User: What chemical problem does this site pose for a binder?

Model: The target is a Symplekin/Pta1 N-terminal domain-containing protein from Pentapetalae. Its site mixes hydrophobic side chains with charged and polar ones across helices and loops, so a binder must cover greasy surface without burying polar groups unpaired. All structures and binding outcomes here are computed, not measured.

User: The starting binder is a 71-residue minibinder with two helices, and these are the sequences.

Target: MAGAPSDQALSLLAAANNHGDLAVKMSSLKQAKDILLSIEPSLAAELFPYLVELHSSPETLVRKSLIDAIEEIGLKALEHSSVFMPVLLALLKDVEPSVARQSIVIGTNFFCSVLEELALQIYSIWLNHVL

Starting binder: SRRRRGGGREEREERELERELDKQVMLNATRRIKKRIREVLRNRPLSPRRRRQLERMLRRLEKDYPIIERQ

How does M26Y+T30I fare against the starting design?

Model: It is predicted to fare about equally. On the first helix, Met26 packs against target Tyr123, Trp126 and Leu127, whereas tyrosine meets Ile104 and Val130. Ile30 loses threonine's hydrogen bond and packing with target Tyr123. Gains and losses may cancel, and the starting design remains the current lead.

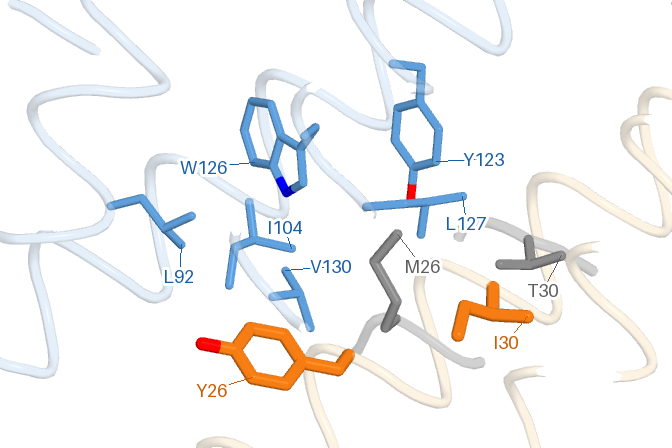
M26Y+T30I near target Ile104, Tyr123, Trp126, Leu127 and Val130, with old side chains gray, new ones orange and target residues blue. Only one of the repeated predictions is pictured each time, with dashes for its possible hydrogen bonds; a bond that most other predictions lack is treated as absent in the text.

User: How would R9E+R50L change engagement with the target?

Model: Predicted engagement is about unchanged, so neither is kept. Binder position 9 has no steady contact with either charge. On the second helix, Arg50 hydrogen-bonds to the target's Leu115 backbone, while leucine only grazes Leu120. That bond appears dispensable here.

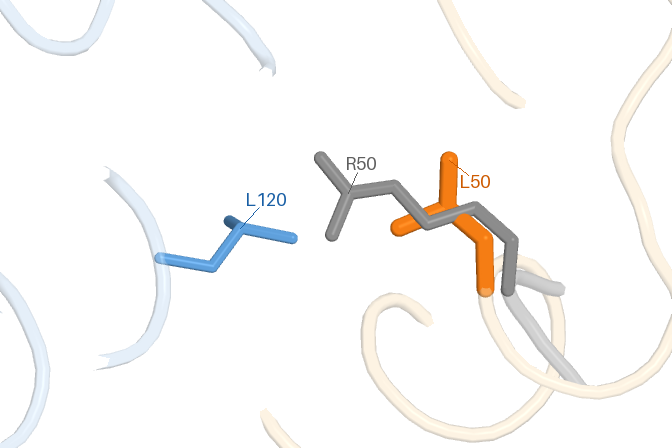
R50L near target Leu120, with the old binder laid onto the new pose.

User: Does L21Y make this a better binder?

Model: No, a worse one in the predictions. Leu21, on the first helix, packs against target Arg101. The tyrosine variant has no reliable pose, so a poor fit of the larger ring is only an inference.

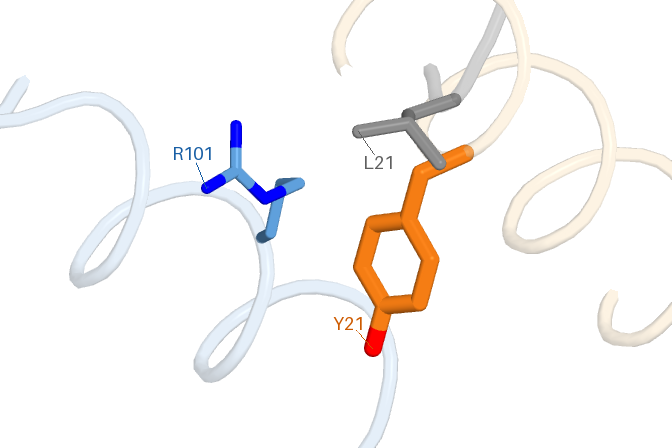
L21Y beside target Arg101.

User: Is D22I expected to increase affinity?

Model: No; little change is expected, and Asp22 stays. It forms a salt bridge with target Arg101 and touches Trp126. Isoleucine packs against both, but binder Glu18 also loses its bridge to Arg101. Nonpolar contact may offset the missing charge pairs.

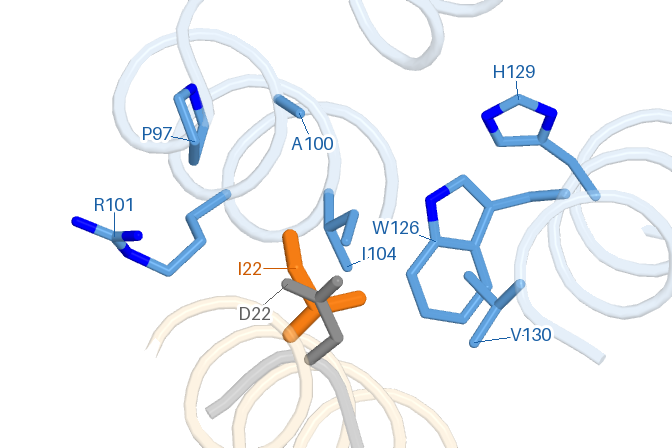
D22I among target Pro97, Arg101, Ile104 and Trp126.

User: Does V25Q+Q71F weaken the interaction?

Model: Yes, the predicted interaction is far weaker. Val25 on the first helix rests against target Arg101 and Ile104, and terminal Gln71 touches target Leu131. Polar glutamine may suit valine's spot poorly, but the pose is uncertain and neither substitution is tested alone.

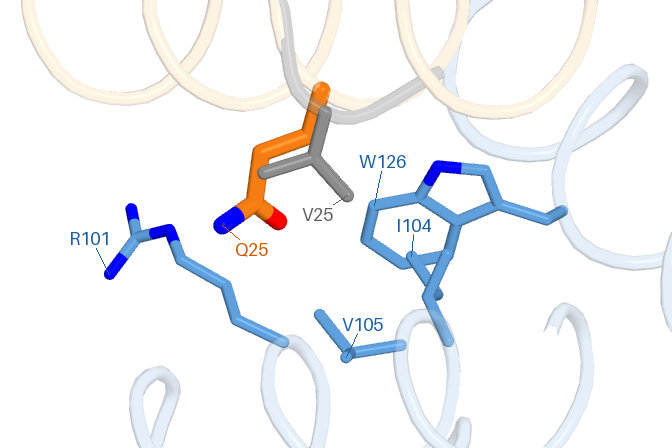
V25Q near target Arg101, Ile104, Val105 and Trp126.

User: How does R32N fare against the current lead?

Model: It is predicted to fare far worse. Arg32, on the first helix, lies against target Thr108 and hydrogen-bonds to Asn109. No dependable pose emerges for asparagine, which is probably too short to do both jobs.

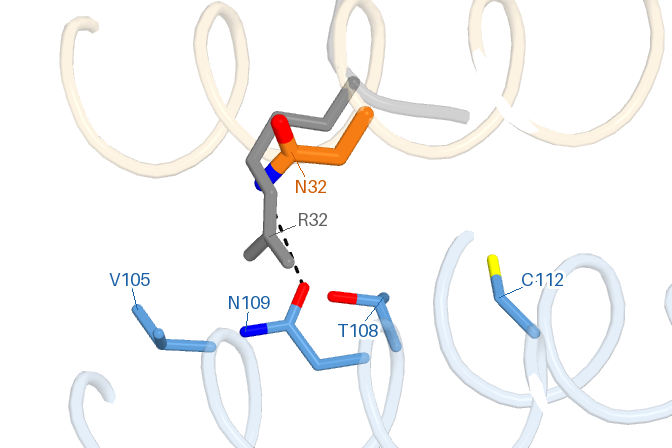
R32N near target Val105, Thr108, Asn109 and Cys112.

User: How would L21S+A29N change engagement?

Model: It greatly weakens modelled engagement. Binder Leu21 and Ala29 make nonpolar contacts with target Arg101 and Thr108, respectively. Both replacements are polar, which may disrupt that packing, but the variant cannot be placed reliably and the blame cannot be divided.

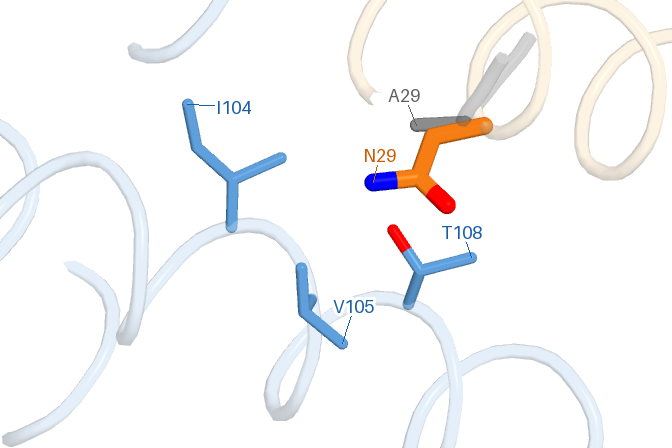
A29N near target Ile104, Val105 and Thr108.

User: Does M26L make this a better binder?

Model: No, it is predicted to be no different, and it is not adopted. Leucine touches the same target residues as methionine, Tyr123, Trp126 and Leu127, consistent with one hydrophobic side chain standing in for another.

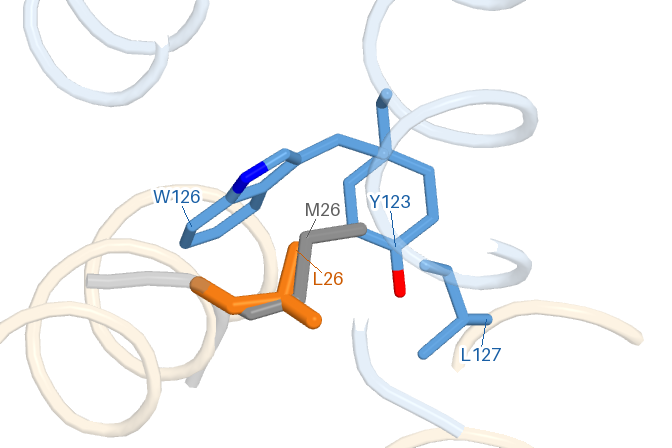
M26L beside target Tyr123, Trp126 and Leu127.

User: Is A29P expected to increase affinity?

Model: No; a large decrease is expected. Binder Ala29 sits mid-helix against target Thr108. Proline lacks the backbone hydrogen that a helix needs and may distort this stretch, though there is no trustworthy pose to show it.

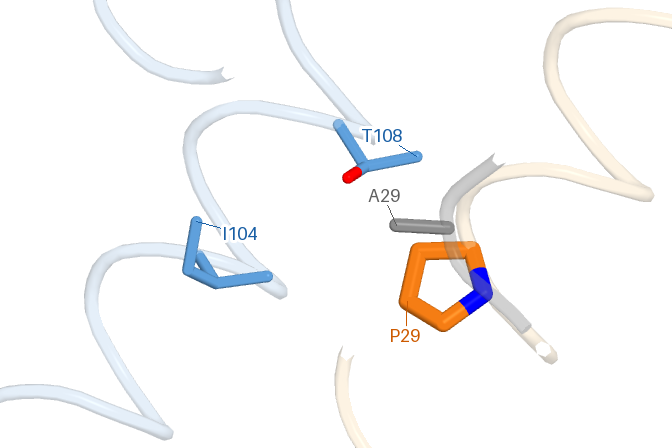
A29P near target Ile104 and Thr108, with the variant laid onto the earlier pose.

User: Does L21A+D64E weaken the interaction?

Model: Yes, it weakens the predicted interaction. Alanine shortens the side chain facing target Arg101. Glutamate lengthens Asp64, which reaches from the second helix to hydrogen-bond with target Tyr123 and touch Leu127. The new pose is unresolved, and either substitution could be responsible.

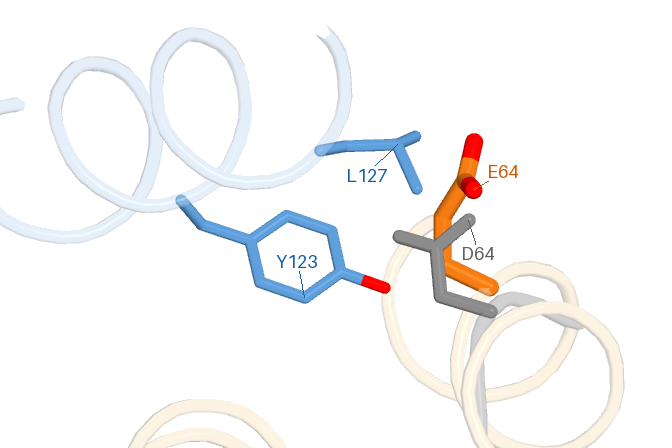
D64E near target Tyr123 and Leu127.

User: How does L21F fare against the current lead?

Model: It fares worse in the predictions, with no reliable pose. Phenylalanine is hydrophobic, so greasiness alone seems insufficient beside target Arg101. Every variant replacing binder Leu21 falls behind, suggesting that its size and shape matter.

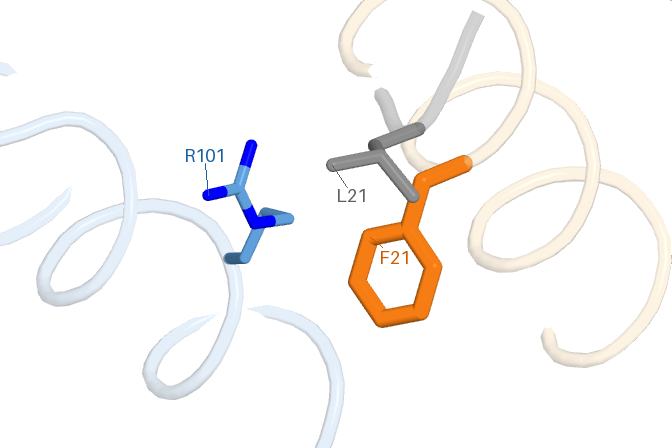
L21F beside target Arg101.

User: How would I33R change engagement?

Model: Predicted engagement falls sharply. Ile33, on the first helix, nestles among target Thr108, Phe111, Leu120 and Tyr123. The arginine variant's placement is uncertain, but a long, charged side chain plausibly suits this largely hydrophobic patch poorly.

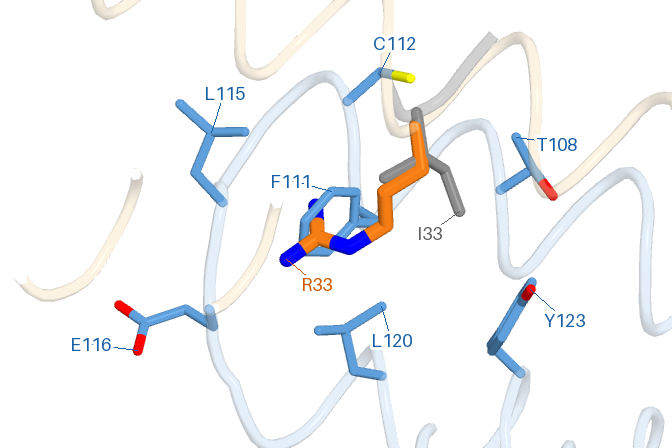
I33R among target Thr108, Phe111, Leu120 and Tyr123, with the variant laid onto the earlier pose.

User: Does A29H make this a better binder?

Model: No, it is predicted to be far worse, and its pose is unsettled. Like asparagine and proline, histidine is larger than binder Ala29, so the close approach to target Thr108 may leave room for little beyond a methyl group.

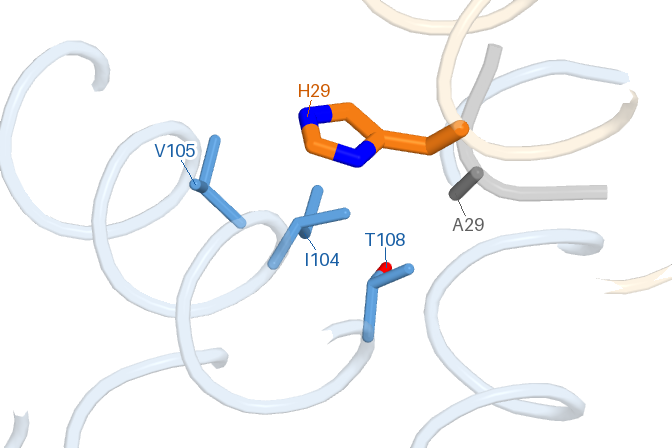
A29H near target Ile104, Val105 and Thr108.

User: Is I33V expected to increase affinity?

Model: No; essentially no change is expected, so Ile33 stays. Valine keeps target Phe111 and Tyr123 but loses Thr108 and Leu120, and binder Met26 and Thr30 also lose some packing. Set beside arginine, this suggests that compact, nonpolar character matters more than every contact.

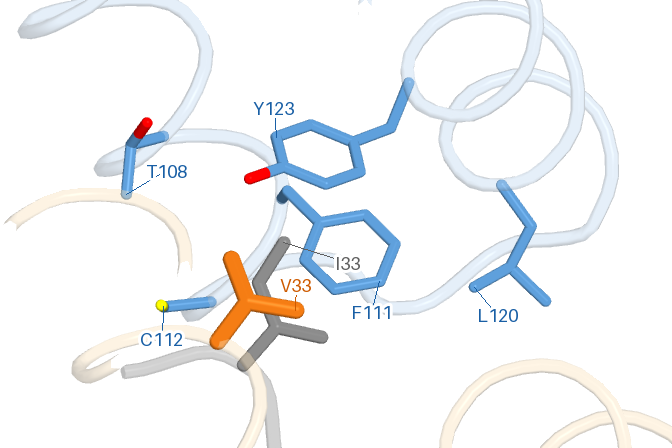
I33V among target Thr108, Phe111, Leu120 and Tyr123.

User: Does M26K weaken the interaction?

Model: No, the predicted interaction tightens greatly, and this variant becomes the current lead. Lysine leaves methionine's partners, target Tyr123, Trp126 and Leu127, to pack against Ile104 and Val130 and hydrogen-bond to the Val130 backbone. The pose shifts: binder Arg44 gains a salt bridge with target Glu116, binder Arg60 bonds to Asn128, and binder Leu61 meets Leu127, while binder Thr30 and Leu61 leave Tyr123.

The Tyr26 variant also reaches target Ile104, Val130 and Asn128 without a predicted gain, albeit alongside T30I. The backbone bond and new salt bridge are therefore likelier explanations.

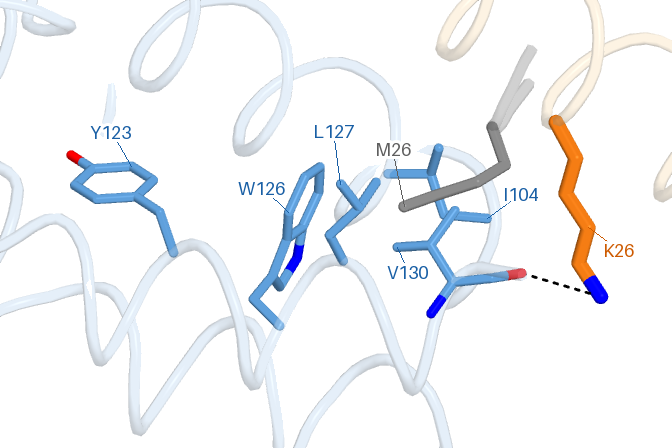
M26K near target Ile104, Tyr123, Trp126, Leu127 and Val130.

User: How does I67R fare against the current lead?

Model: It is predicted to fare better and is carried forward with M26K. In the shifted pose, Ile67 on the second helix has no steady contact, whereas arginine hydrogen-bonds to the target's Leu131 backbone. Binder Asp64 gains packing on that residue as binder Tyr65 loses it, and binder Lys26 leaves target Ile104. A long hydrogen-bond donor may suit this end of the target chain.

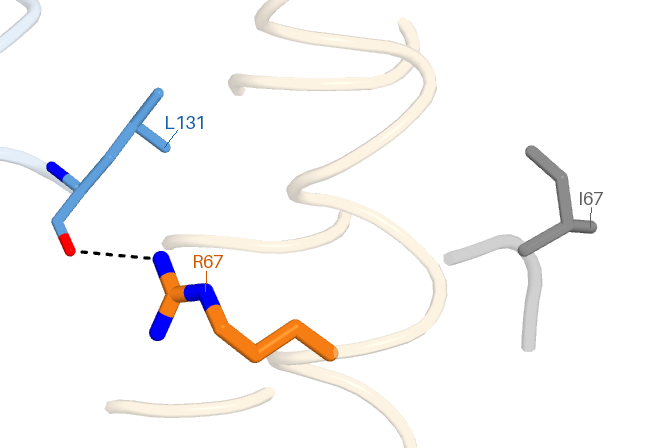
I67R beside target Leu131, with the old binder laid onto the new pose.

User: How would Q53E+M57L change engagement?

Model: It strengthens predicted engagement, and both substitutions join the current lead. On the second helix, Glu53 only brushes target Leu120, where glutamine packs, and Leu57 keeps methionine's contact with target Phe111. Binder Arg50 regains its bond to the target's Leu115 backbone and binder Arg60 packs on Asn128, while binder Val40 and Leu61 lose Leu115 and Leu127. These contacts do not clearly explain the gain, and neither substitution can be credited alone.

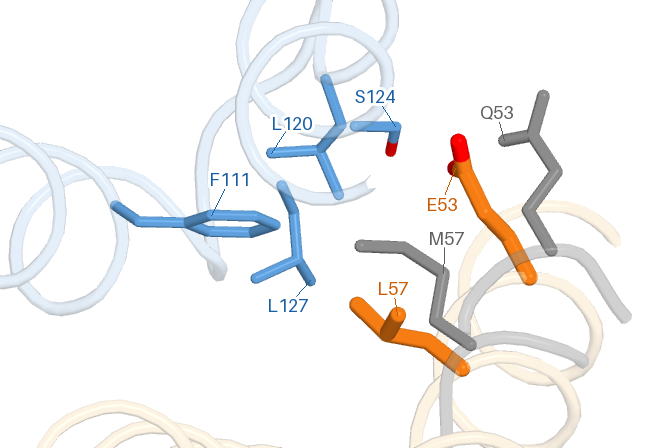
Q53E+M57L near target Phe111, Leu120, Ser124 and Leu127.

User: Which design is best overall?

Model: The one carrying M26K+Q53E+M57L+I67R, which is predicted to bind far better than the start, with a confidently modelled interface.

Final binder: SRRRRGGGREEREERELERELDKQVKLNATRRIKKRIREVLRNRPLSPRRRRELERLLRRLEKDYPRIERQ

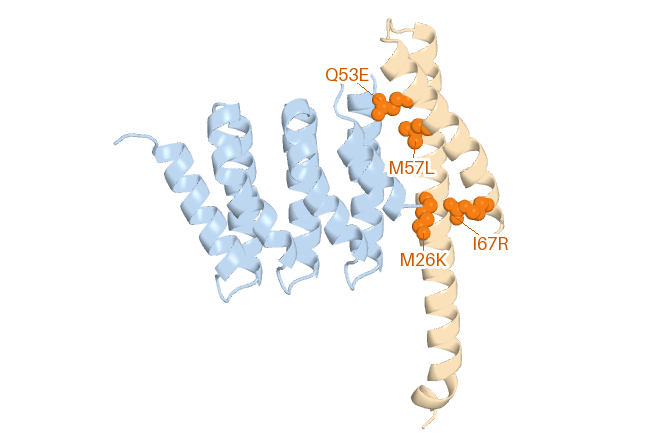
The final complex, with the target pale blue, the binder pale orange and side chains that differ from the start as orange spheres.

User: What does this target want from a binder?

Model: The predictions favor a first helix that fits closely along the target. On the binder, that means leucine at 21 against Arg101, alanine at 29 against Thr108, a long arginine at 32 reaching Asn109, and isoleucine or valine at 33 against Phe111. Valine at 25, facing Ile104, probably belongs here too. Binder Glu18 and Asp22 pair with target Arg101, though those bridges appear replaceable.

Around this core, the predictions favor long, positive binder side chains: Lys26 by target Val130, Arg36 and Arg44 pairing with Glu116, and Arg60 bonding to Asn128. Binder Arg67 is favored too, as is Glu53 together with Leu57. The backbone bonds from Lys26 and Arg67 do not persist in the final model, so those substitutions are better supported than their explanations.

The predictions argue against aromatic rings at binder position 21, proline or added bulk at 29, short asparagine at 32 and arginine at 33.